Designing a minibinder against ribosomal protein uL23

The target was large ribosomal subunit protein uL23 from Micrococcus luteus.

Target sequence: MSGSINKDPRDVIIAPVVSEKSYGLIDEGKYTFLVDPRSNKSEIKQAVERIFNVDVASVNTLNRSGKRRRTRFGWGQRKSTKRAIVTLKDGTIDIFGGPLA

Starting binder sequence: SEEWRRIFRRFLREFRGSPETRRFLEEALRTARSMRDLMRQVVRYLRRNGIDDPEERRAFFELQFEFSLLALAQQ

All structures and outcomes here were computed, so the rankings reflect predicted interface scores rather than measured affinities.

1. The mutant I51->R/F67->Y/L69->K ranked about level with the starting binder, which remained the current lead. The changes put positive charges in a binder loop and in helix 4, and added a hydroxyl to an aromatic ring in that helix. Neither design could be placed reliably on the target, so there were no contacts to compare.

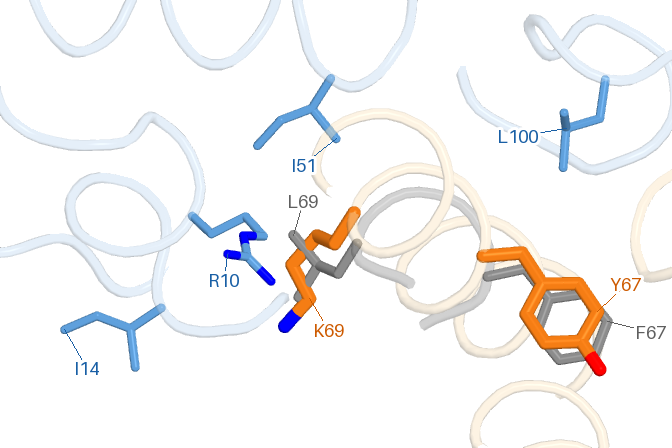
Binder changes L69->K and F67->Y, with old side chains in gray, new ones in orange, and target R10, I14, I51 and L100 in blue. In every panel, a dashed line is a polar contact in that particular model; some don't hold up in repeat predictions, and the text doesn't count them.

2. With R58->M/S68->Y, predicted affinity was lower. Helix 4 lost a positive charge and traded a small polar side chain for a bulky ring. The binding mode remained uncertain, leaving the decline unexplained.

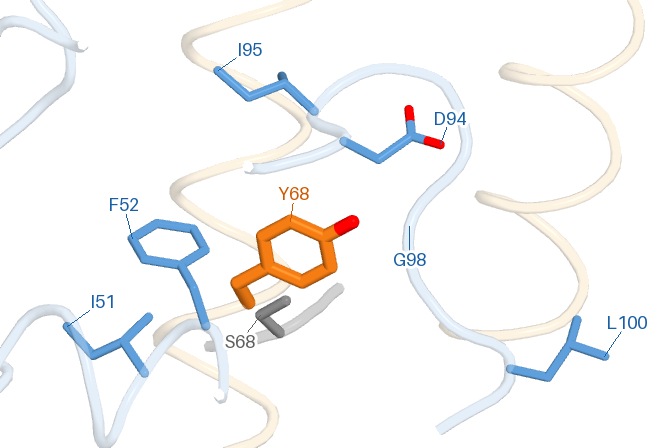
Binder change S68->Y with target I51, F52, D94, I95, G98 and L100.

3. F60->N/E62->V was inferior to the current lead by the score. In helix 4, an aromatic residue became a polar amide and an acid became a branched hydrophobe. Both new residues are poorer helix formers, which may have mattered, but no dependable model of the complex supported a specific cause.

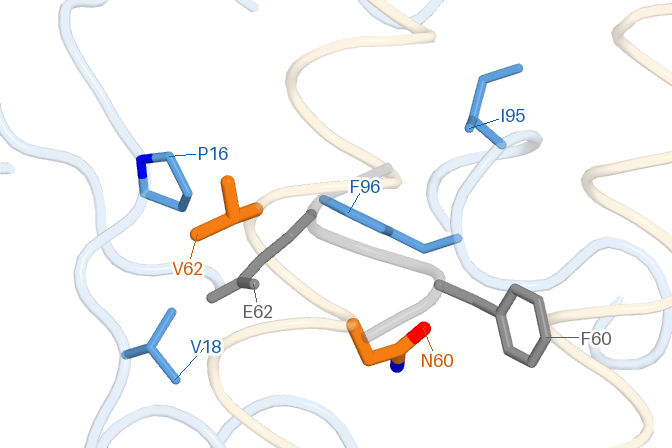
Binder changes E62->V and F60->N with target P16, V18, I95 and F96.

4. The mutant F65->L/L69->Q ranked lower. It shrank one hydrophobic side chain of helix 4 and made another, a turn away, polar. Without a settled binding mode, the loss could not be traced to either change.

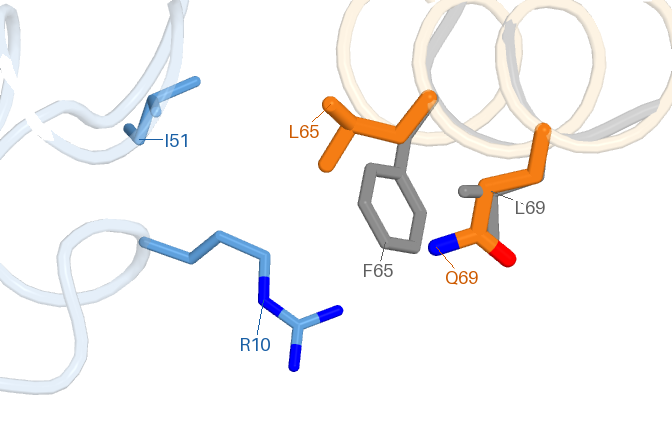
Binder changes F65->L and L69->Q with target R10 and I51, the old binder overlaid on the new pose.

5. M39->Y/S68->R ranked far higher and became the current lead. The binder now had a well-defined position on the target. Its Y39, in helix 3, lay against target F96, G98 and L100 and hydrogen-bonded to the G98 backbone. Its R68, in helix 4, touched target I51 and F52 and hydrogen-bonded to the backbone of target I51, G98 and P99. Both side chains combine a packing surface with hydrogen-bond donors, which plausibly suited the exposed backbone of the target's terminal loop. They arrived together, so their separate contributions were unknown.

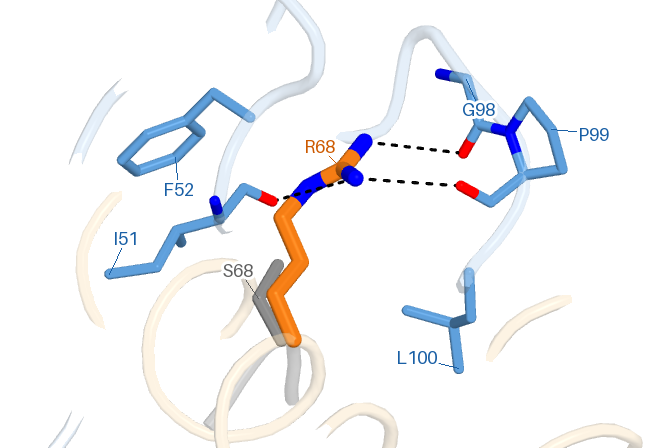
Binder change S68->R with target I51, F52, G98, P99 and L100.

6. R57->E/L69->F was predicted to destabilize the complex greatly. In helix 4 of the current lead, R57 hydrogen-bonded to target Y23 and rested against Y23 and I95, while binder L69 met target R10 and I51. The mutant could no longer be placed with confidence. The shorter, oppositely charged glutamate, the bulkier phenylalanine, or both could have been responsible.

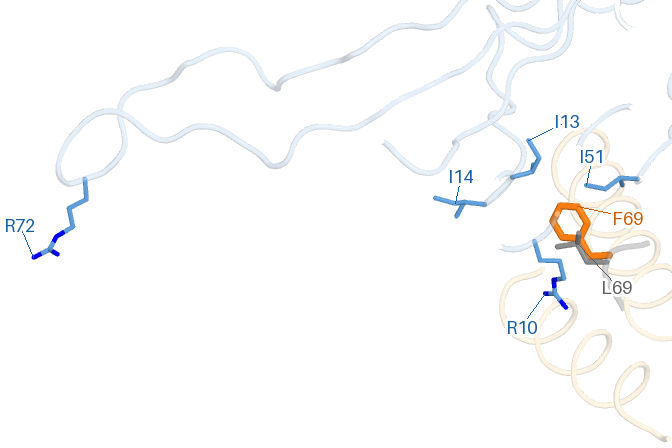
Binder change L69->F with target R10, I13, I14, I51 and R72.

7. For E62->W/L69->W, predicted affinity was far lower. Binder E62 had touched target V18, and binder L69 had sat against target R10 and I51. With two tryptophans on this face of helix 4, no reliable binding mode remained, perhaps because there was too little room for the large rings.

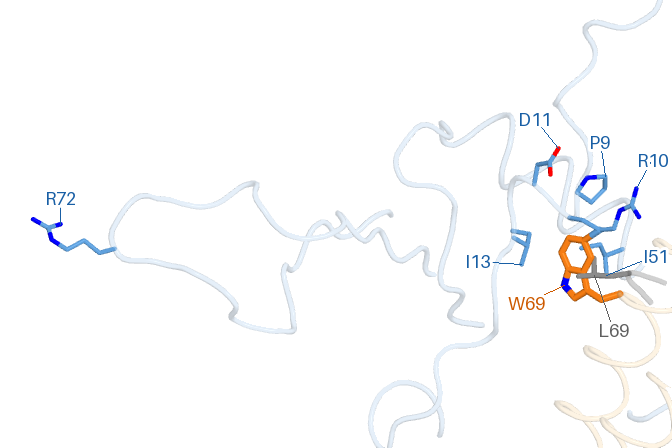
Binder change L69->W with target P9, R10, D11, I13, I51 and R72.

8. V42->I/F65->W ranked below the current lead. Binder position 42, in helix 3, contacted target F96 either way. Binder F65 had covered a hydrophobic patch of target I13, I14, A15, P16, I51 and F52, whereas W65 reached only A15, P16 and F52. The larger ring probably fitted this patch less well, and a new contact between binder F67 and target F96 apparently did not compensate.

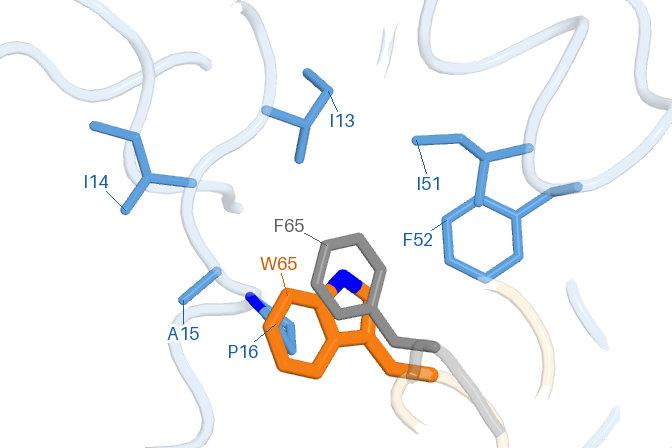
Binder change F65->W with target I13, I14, A15, P16, I51 and F52.

9. By the score, L63->V/Q64->R/R68->F was far inferior. Binder L63 and Q64, in helix 4, had both leaned on target F96, and Q64 had hydrogen-bonded to the backbone of target D94 and F96. The mutant's placement became uncertain. A phenylalanine side chain cannot supply the hydrogen bonds of binder R68, a likely cost, although the other two changes may also have hurt.

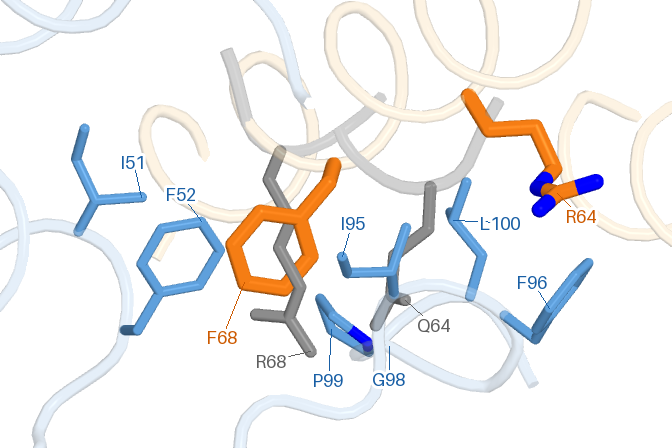
Binder changes R68->F and Q64->R with target I51, F52, I95, F96, G98, P99 and L100.

10. V42->I/P54->I/Q64->D was predicted to stabilize the complex, and all three changes were carried forward. In helix 4, binder P54 had only grazed target Y23, whereas I54 packed against E20 and Y23. Binder D64 kept the hydrogen bond to the target F96 backbone, lost the one to D94 and added contact with I95. Binder I42 stayed on target F96. Elsewhere, binder M35, F61 and E62 gained contacts with target L100, V18 and P16, respectively, while binder R68 lost its bond to target P99. Broader packing may have outweighed the lost hydrogen bonds, but no single change could be credited.

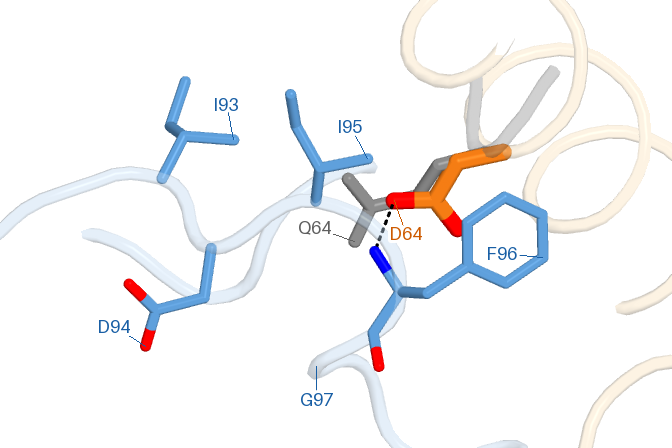
Binder change Q64->D with target I93, D94, I95, F96 and G97.

11. The mutant F60->V/L69->Y ranked far lower. Binder V60 still touched target F96. Binder Y69 kept target R10 and gained a hydrogen bond to the target I13 backbone, but gave up target I51. Binder F61 also lost target F52, and binder F65 lost target I51. The new polar bond seemed a poor exchange for this hydrophobic packing.

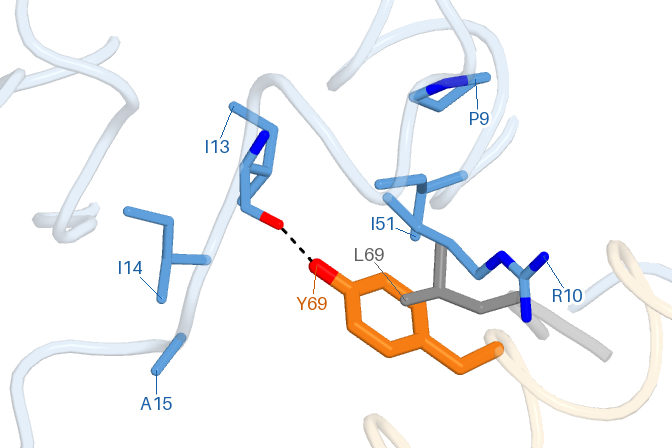
Binder change L69->Y with target P9, R10, I13, I14, A15 and I51.

12. E62->S left predicted affinity essentially unchanged, and the current lead was retained. The binder's glutamate had rested on target P16, which the shorter serine scarcely reached. Neither that contact nor the negative charge appeared to contribute much.

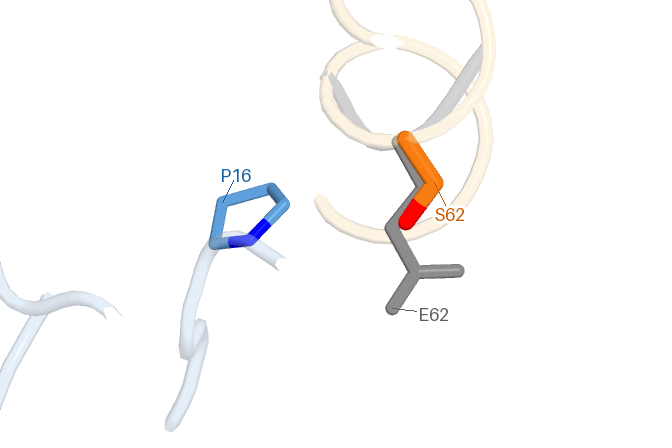
Binder change E62->S with target P16.

13. V43->A was superior by the score and became the current lead. This helix 3 position contacted target F96 before and after, and binder R40 gained a contact with target A101. As the only change, alanine accounted for the gain. Its small size may have let the target loop settle closer, and it also favors a helix more than valine does.

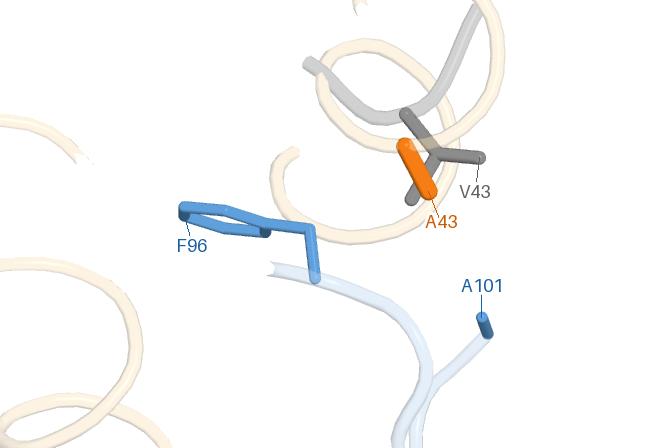
Binder change V43->A with target F96 and A101.

14. With I54->P/R68->I, predicted affinity was much lower. Proline at binder position 54 kept target Y23 but lost S19 and E20. Binder I68 still packed against target I51 and F52, yet lacked arginine's hydrogen bonds to the backbone of target I51 and D94. The bond from binder Y39 to target G98 also disappeared, as did contacts of binder F61 and D64 with target F52 and I95, respectively. Packing alone seemed insufficient at position 68, though the proline may have shared the blame.

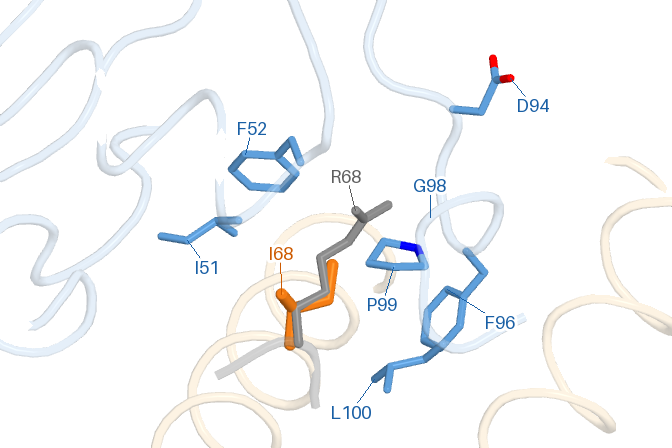
Binder change R68->I with target I51, F52, D94, F96, G98, P99 and L100.

15. R68->V/L69->H was predicted to destabilize the complex severely. Binder V68 touched only target I51 and made neither of arginine's hydrogen bonds. Binder H69, like the earlier tyrosine, kept target R10 and bonded to the I13 backbone while losing target I51. Binder I54, F61 and D64 lost target E20, Y31 and I95, respectively, suggesting that the disturbance spread along helix 4.

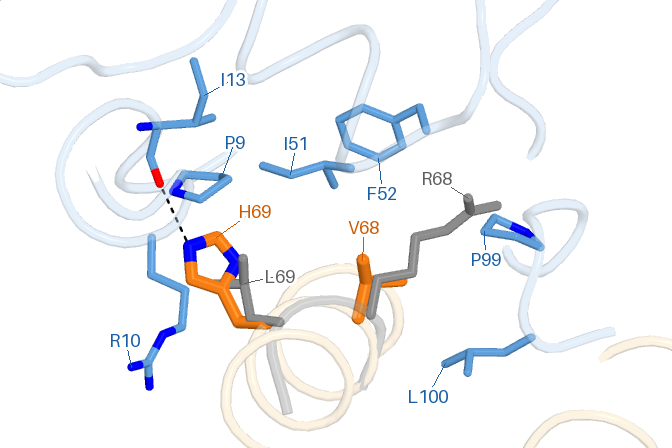
Binder changes R68->V and L69->H with target P9, R10, I13, I51, F52, P99 and L100.

16. L29->F/F65->L ranked higher and became the current lead. Binder position 29, in helix 2, had no consistent contact with the target in either form. Binder L65 kept target I13, A15, I51 and F52 but released I14 and P16. Binder L69 gained target P9, and binder F61 lost target Y31. These contacts did not clearly explain the gain: leucine may have fitted more comfortably, or F29 may have helped the binder's own fold. F65->L had also appeared in the lower-ranking fourth mutant, with a different partner change and background.

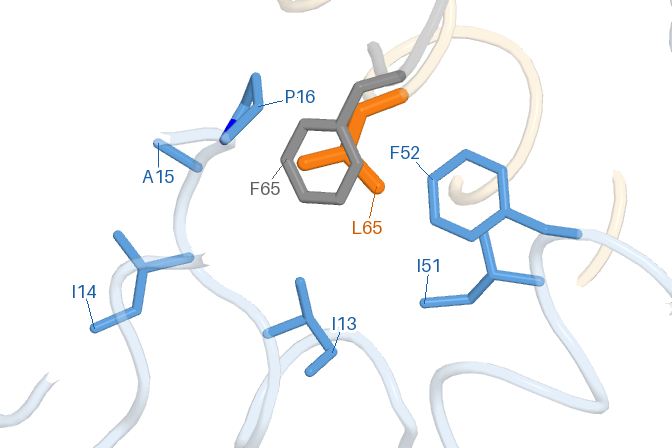
Binder change F65->L with target I13, I14, A15, P16, I51 and F52.

This last mutant was the best design overall. It carried L29->F/M39->Y/V42->I/V43->A/P54->I/Q64->D/F65->L/S68->R, ranked far above the start and had a confidently predicted interface.

Final binder sequence: SEEWRRIFRRFLREFRGSPETRRFLEEAFRTARSMRDLYRQIARYLRRNGIDDIEERRAFFELDLEFRLLALAQQ

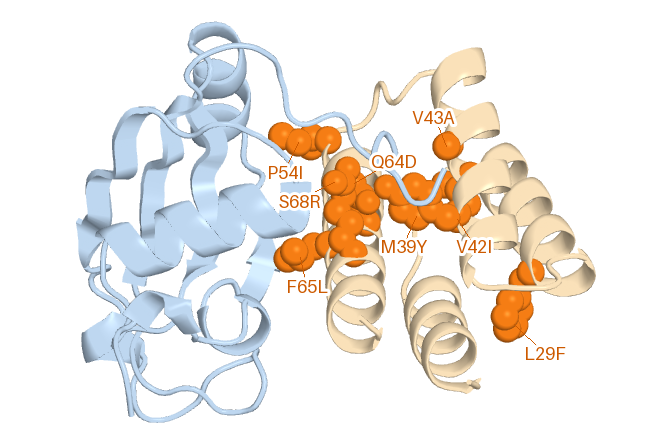
The whole final complex, with the target in pale blue, the binder in pale orange and side chains that differ from the start as orange spheres.

Against this target, the predictions favored hydrophobic packing from binder helices 3 and 4, combined with hydrogen bonds to the target's backbone. Target F96 was surrounded by binder Y39, I42, A43, L46, F60, L63, D64 and F67, with small alanine preferred to valine at position 43. Binder F61 spanned target P16, V18, F33, F52, I93 and I95. Medium-sized aliphatic side chains served at binder positions 54, against target S19 and E20, and 65 and 69, around target I51. The backbone hydrogen bonds came from binder Y39 to target G98, binder D64 to target F96, and binder R68 to target I51 and D94. Binder position 62 tolerated serine.

The predictions disfavored mutants that replaced binder R68 with a hydrophobic residue, put tryptophan at position 65, shrank F60 or reversed the charge of R57, and every mutant with an aromatic ring at position 69 ranked far lower. Each of these changes came with others, so they are patterns to avoid rather than individually established effects.